# Tuning an antibody against a bacterial DUF2188 protein

The target was a bacterial DUF2188 domain-containing protein: MAKSGRTVSQRDDGTWANQKDGGRRATSLHKSQKQAADAARQNLKIEGGGELKIKNEDGKIRQKDTIAPAKDPFPPNG

The starting binder was an antibody Fv: VH: EVQLVESGGGLVKPGGSLRLSCAASGFTFSKYAMSWVRQTPEKRLEWVATINSKGDNTYFPDSVQGRFTISRDNAKNSLYLQMNSLRAEDTAVYYCARFDNGYVSDPMDSWGQGTTVTVSS VL: DIVMTQTPLSLSVTPGQPASISCKSSQSLENLQGDNLLNWYLQKPGQSPQLLIYLASNRFSGVPDRFSGSGSGTDFTLKISRVEAEDVGVYYCLQAVDDVDTFGGGTKVEIK

Backbone model:
Amino acid sequence: MAKSGRTVSQRDDGTWANQKDGGRRATSLHKSQKQAADAARQNLKIEGGGELKIKNEDGKIRQKDTIAPAKDPFPPNG
Amino acid sequence: EVQLVESGGGLVKPGGSLRLSCAASGFTFSKYAMSWVRQTPEKRLEWVATINSKGDNTYFPDSVQGRFTISRDNAKNSLYLQMNSLRAEDTAVYYCARFDNGYVSDPMDSWGQGTTVTVSS
Amino acid sequence: DIVMTQTPLSLSVTPGQPASISCKSSQSLENLQGDNLLNWYLQKPGQSPQLLIYLASNRFSGVPDRFSGSGSGTDFTLKISRVEAEDVGVYYCLQAVDDVDTFGGGTKVEIK
Repeated sequence: MAKSGRTVSQRDDGTWANQKDGGRRATSLHKSQKQAADAARQNLKIEGGGELKIKNEDGKIRQKDTIAPAKDPFPPNG
Repeated sequence: EVQLVESGGGLVKPGGSLRLSCAASGFTFSKYAMSWVRQTPEKRLEWVATINSKGDNTYFPDSVQGRFTISRDNAKNSLYLQMNSLRAEDTAVYYCARFDNGYVSDPMDSWGQGTTVTVSS
Repeated sequence: DIVMTQTPLSLSVTPGQPASISCKSSQSLENLQGDNLLNWYLQKPGQSPQLLIYLASNRFSGVPDRFSGSGSGTDFTLKISRVEAEDVGVYYCLQAVDDVDTFGGGTKVEIK
């Protein structure tokens, strides 16, 4: 059951946002799409897995990934 | 210079309605999420509503959900709060505030002067 | 909801002396990237709130360096190294971790 979802998108100021689907605010902001996607994958792994959507600069979905949960949900020092 | 000016406060009886307005200037209003925050007579600050920059997503605490509506008119640089079914506990000074989109903590970097709503028999 | 607890409820400070305000949260305000999602506001008498500190420790533009924020996780502190008359007012912390904005109860700072 993919219970969580996250979207990576570029904001008007050029930063890339990692945001929980349906959430009001970004969980984290990054200089690059890759950094935001890596952060979103890490969040999804700890959250029990889910769907990652990555949008282009124009707002269209470029990529969707299904992320498996982490084996250790309580990693040392997060 | 960023300016936010609230209006529309007043005295209203329980069960009544009021519509608050916030006029924005000195920045590109359509790029910013906006919030209403109220301050009770006991000086507690309580979040009341948030609207995203486009105006198509709104967020409310349970205490006002279903009674209050937030909206914006980006062409007029205006933010609104429609308050229905008002209760005595809604008595407060109501502020509009702008979020700084550049930080993940979403600080409210600009606040209006507030407009007073009194709900009393 | 995340509960925010401020202590003390009020402070009476001799001008030029330091002040320290605590804000504690019922849940960690730290995201996985190590950011602490806590802002501080000051409301001076007769004015609206104004932003002082964002991301727990960063001073907002124009805020004097006698104000400093620190802490992580669930425990945060705002310090004023030398209180001046213009620093009188009510200080509020605000968590920005979830979709619900939750303020602390406020700390009133007065000059004695």

The site centered on the target loop G22–A26, whose arginines R24 and R25 faced light-chain CDR-L3 and heavy-chain CDR-H2 and CDR-H3. CDR-H3 also reached target strand residues R11, S28 and L29, while CDR-L1 met T27, S28 and the helix at N43 and I46. Numbering is sequential along each chain, not by an antibody scheme.

Every structure and binding effect here is a model's reasonable guess, not a measurement. Each candidate was built from, and compared with, the best design so far, called the parent.

## 1. Heavy-chain Y103Q, light-chain D99P

In a word, the prediction for Y103Q with D99P was "worse". Light-chain D99 had rested against target G23 and R24 and hydrogen-bonded with R24, whereas heavy-chain Y103 had no stable contact. The candidate could not be placed reliably. Proline, which restricts the backbone and lacks an amide hydrogen, was the likelier cause.

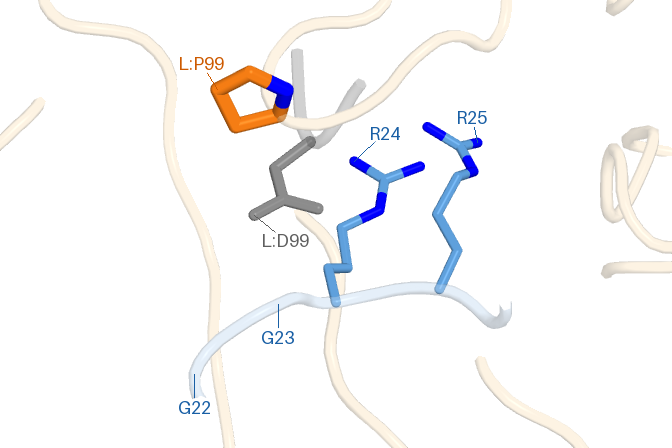
Light-chain D99P overlaid on the parent's pose by target G22–R25, with the old side chain gray, the new one orange and target residues blue. Dashes in these pictures mark polar contacts in a single prediction; only those that persist from model to model count as bonds in the text.

## 2. Heavy-chain N101D

With N101D, binding probably stayed about the same. This CDR-H3 residue kept its backbone hydrogen bond to target R11 and added packing and a salt bridge there. Losses elsewhere may have offset that: light-chain Q33 left target S28, and light-chain A96 lost its bond to R25.

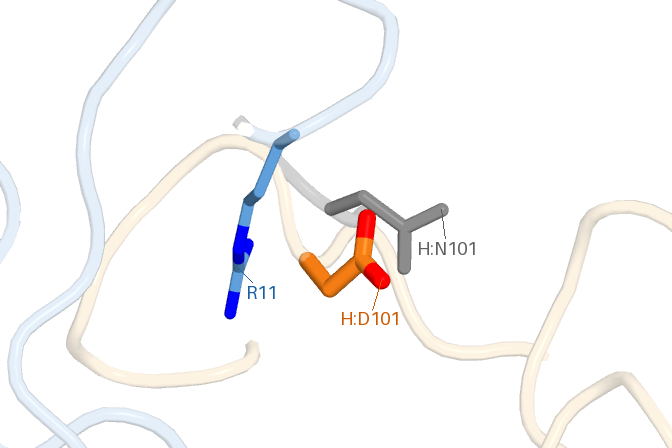
Heavy-chain N101D beside target R11.

## 3. Light-chain D101E

The call on D101E was weaker predicted binding. The CDR-L3 aspartate had formed salt bridges with target R24 and R25, and with glutamate no dependable pose emerged. The charge was unchanged, so the extra methylene presumably put it out of position.

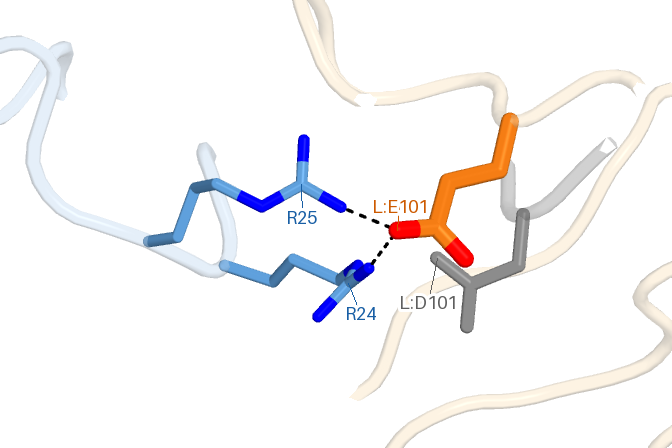
Light-chain D101E with target R24 and R25.

## 4. Heavy-chain Y59R and D106E, light-chain D99H

Our model suggested that Y59R, D106E and D99H together hindered recognition. Heavy-chain Y59 and light-chain D99 had lain against target R24, and heavy-chain D106 had paired with R25. The new pose was uncertain. Another arginine beside R24 could be repulsive, and histidine might crowd the loop, but the effects could not be separated.

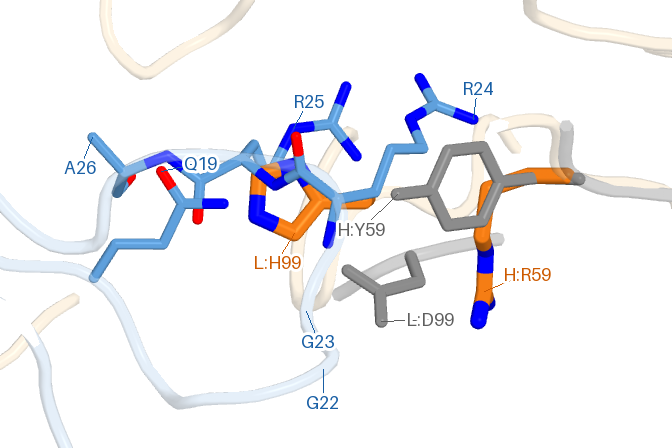
Light-chain D99H and heavy-chain Y59R overlaid on the parent's pose, near target Q19 and G22–A26.

## 5. Light-chain Q33E and D99Y

For Q33E with D99Y, predicted affinity fell. Light-chain Q33 had touched target S28, and D99 had followed the backbone at G23 and R24. No trustworthy pose remained. Tyrosine may have been too bulky there, though the new charge at 33 could also have contributed.

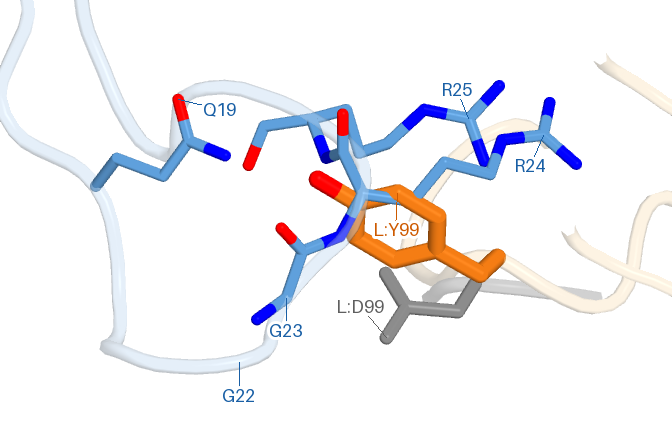
Light-chain D99Y overlaid on the parent's pose, near target Q19 and G22–R25.

## 6. Heavy-chain G102S, light-chain N31Q

The one-word forecast for G102S with N31Q was "neutral". Heavy-chain 102 only grazed target R11 and L29, before and after. Light-chain 31 gave up its hydrogen bond to the target T27 backbone for a faint touch, which suggested that this bond was dispensable.

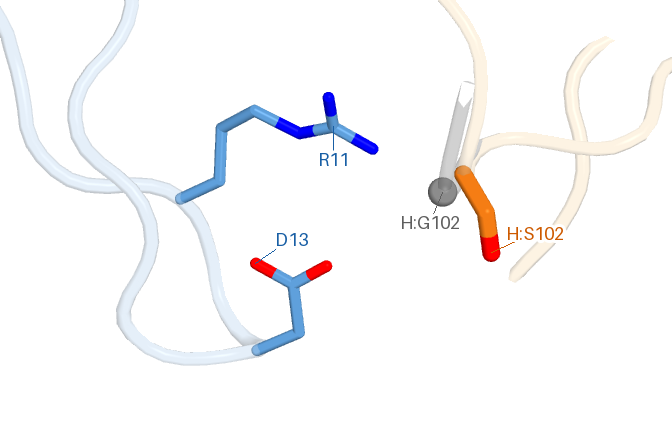
Heavy-chain G102S near target R11 and D13.

## 7. Light-chain L32I and D99R

With L32I and D99R, binding probably deteriorated. Light-chain L32 had packed against target N43 and I46, but the candidate had no convincing pose. The leucine swap was conservative, while D99R put a long, positive side chain beside target R24, making it the more plausible cause.

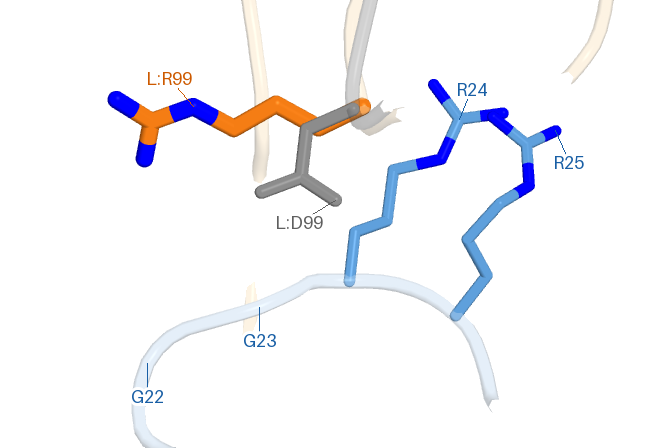
Light-chain D99R overlaid on the parent's pose by target G22–R25.

## 8. Heavy-chain F99L, light-chain A96G and D98S

F99L, A96G and D98S together left predicted binding about level. Heavy-chain 99 lost only a marginal contact with target R24. Light-chain 96 and 98 both kept their hydrogen bonds to R25, probably because these came from the binder's backbone, which glycine and serine supply equally well.

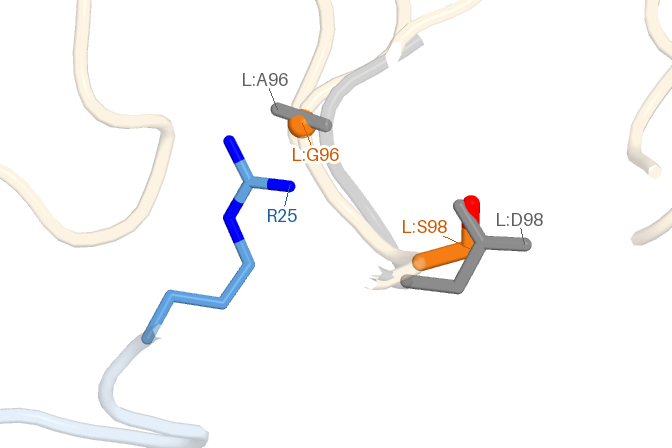
Light-chain A96G and D98S beside target R25.

## 9. Heavy-chain D106E

The model suggested that D106E alone enhanced recognition. Like aspartate, the CDR-H3 glutamate packed against target R25 and formed a salt bridge with it, so the contacts did not explain the gain. Longer reach may have eased the geometry. This mutation had therefore probably not caused candidate 4's decline, and it joined the parent.

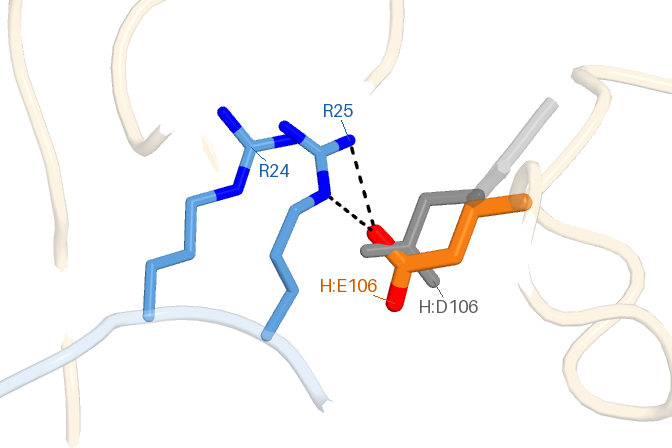
Heavy-chain D106E with target R24 and R25.

## 10. Light-chain D99S

For D99S, expected affinity dropped. Serine kept the hydrogen bonds with target R24 but no longer packed against G23 or R24. Heavy-chain T50 gained a hydrogen bond to R24, while heavy-chain W47 lost contact with it. Serine was apparently too small to fill this spot.

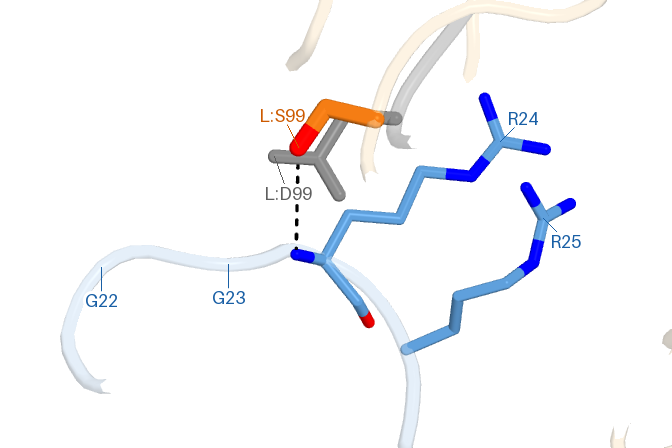
Light-chain D99S by target G22–R25.

## 11. Light-chain L32I and Q33M

Summed up in a word, L32I with Q33M was predicted to be "better". Light-chain 32 shifted along the target helix, from Q42, N43 and I46 to N43, I46 and E47. Light-chain 33 traded a hydrogen bond to target S28 and contact with S28 and H30 for packing against T27 and S28. Nonpolar packing may suit this patch, although neither mutation was isolated. Both were carried forward.

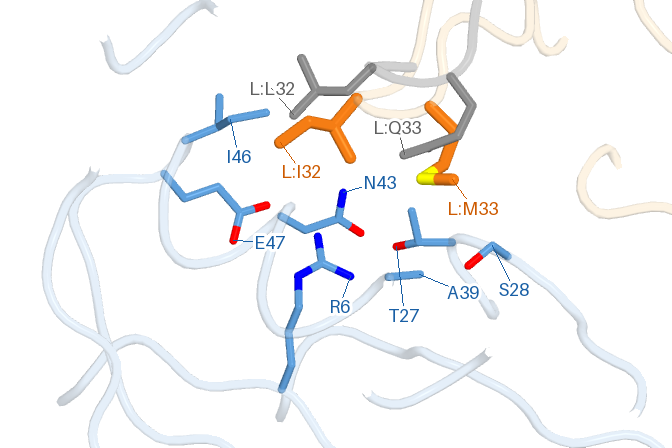
Light-chain L32I and Q33M, with the old binder overlaid on the new pose, near target T27, S28, N43, I46 and E47.

## 12. Heavy-chain Y59E, Y103W and V104D

With Y59E, Y103W and V104D, binding probably deteriorated sharply. Heavy-chain Y59 had packed against target R24, Y103 had brushed L29, and V104 had sat against S28 and L29. The model found no reliable pose. Burying a charge against leucine would be costly, but losing the ring at 59 or enlarging 103 could also have mattered.

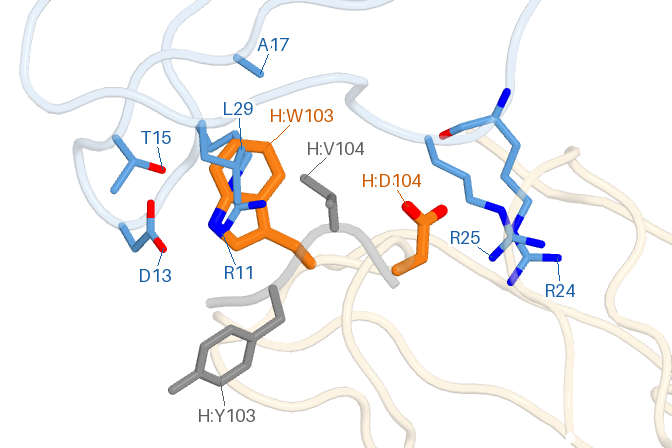
Heavy-chain V104D and Y103W overlaid on the parent's pose, near target R11, D13, R24, R25 and L29.

## 13. Heavy-chain T50E, light-chain A96P

The verdict on T50E with A96P was much weaker predicted binding. Heavy-chain 50 went from packing against target R24 to salt bridges with R24 and R25, and light-chain P96 kept its backbone bond to R25. However, heavy-chain E106 lost the salt bridge it had made to R24 in this parent, light-chain D98 lost its bond to R25, and D99 left G23. The added acid may have competed with existing partners, or proline may have distorted CDR-L3.

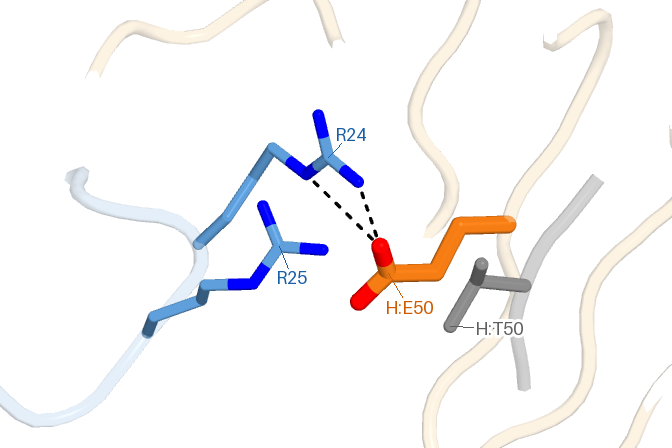
Heavy-chain T50E with target R24 and R25.

## 14. Light-chain D35Y

Our model suggested that D35Y barely affected recognition. The CDR-L1 aspartate had no lasting target contact. Tyrosine reached target S28, and light-chain M33 picked up A39, but this extra packing was perhaps too peripheral to matter. The parent was kept.

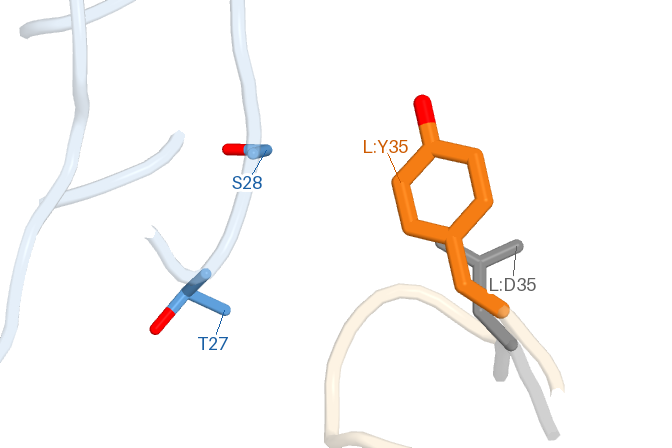
Light-chain D35Y near target T27 and S28.

## 15. Heavy-chain N101T

For N101T, predicted affinity stayed about level. Threonine retained the backbone hydrogen bond to target R11 and added one from its side chain. As with aspartate earlier, extra polar contact brought no clear gain, perhaps because water competes for this arginine.

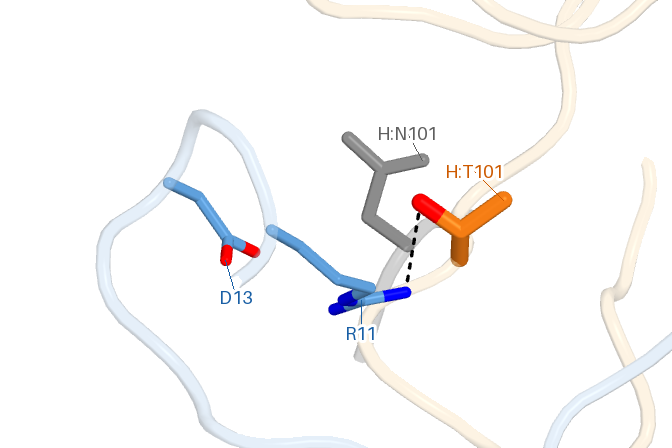
Heavy-chain N101T near target R11 and D13.

## 16. Heavy-chain N101T and G102S, light-chain D99N

For N101T, G102S and D99N together, the prediction in a word was "better". Heavy-chain T101 again bonded to target R11, and S102 only skimmed R11, D13 and L29. Light-chain N99 preserved aspartate's contacts with G23 and R24 and added a hydrogen bond to the G22 backbone. Asparagine has aspartate's shape but can also donate hydrogen bonds. It was the likeliest contributor, given the other mutations' earlier neutral showings, but it was never tested alone. All three were kept.

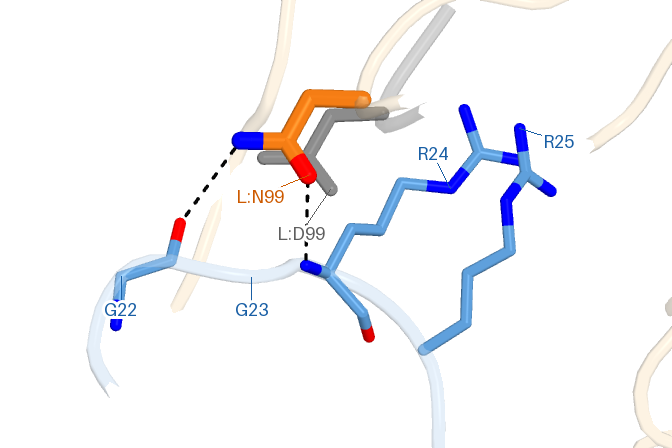
Light-chain D99N by target G22–R25.

## The final design

Candidate 16 was the best overall, with a confidently modelled interface and far better predicted binding than the start. It carried heavy-chain N101T, G102S and D106E, and light-chain L32I, Q33M and D99N.

Its sequence was: VH: EVQLVESGGGLVKPGGSLRLSCAASGFTFSKYAMSWVRQTPEKRLEWVATINSKGDNTYFPDSVQGRFTISRDNAKNSLYLQMNSLRAEDTAVYYCARFDTSYVSEPMDSWGQGTTVTVSS VL: DIVMTQTPLSLSVTPGQPASISCKSSQSLENIMGDNLLNWYLQKPGQSPQLLIYLASNRFSGVPDRFSGSGSGTDFTLKISRVEAEDVGVYYCLQAVDNVDTFGGGTKVEIK

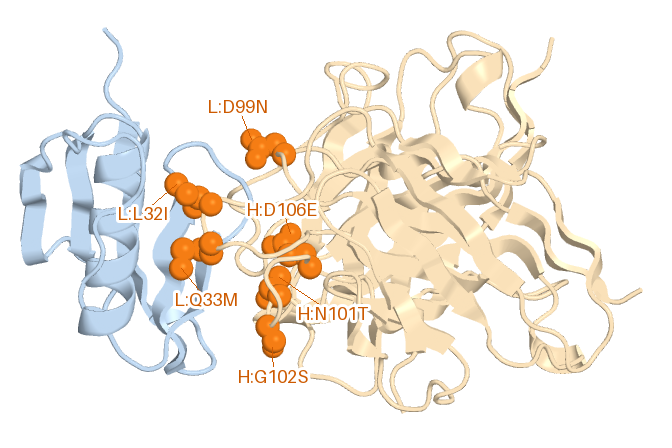
The final complex, with the target pale blue, the binder pale orange and side chains that differ from the start as orange spheres.

## What this target wants

The predictions favored acids of the right length around target R24 and R25: glutamate at heavy-chain 106 and aspartate at light-chain 101. Light-chain 99 was best served by asparagine or aspartate, fitted against the target loop. Light-chain 96 and 98 bonded through their backbones and tolerated small replacements.

The favored design also packed light-chain I32 against the target helix, light-chain M33 against T27 and S28, heavy-chain V104 against S28 and L29, and heavy-chain T50 and Y59 against R24. Heavy-chain 101 accepted several small polar side chains beside target R11.

The predictions argued against lengthening light-chain D101 or shrinking light-chain 99 to serine. Less certainly, since these came in combinations, they disfavored proline at light-chain 96 or 99, bulky residues at light-chain 99, and charges at heavy-chain 50, 59 or 104. Even on this arginine-rich site, an added salt bridge did not guarantee better predicted binding.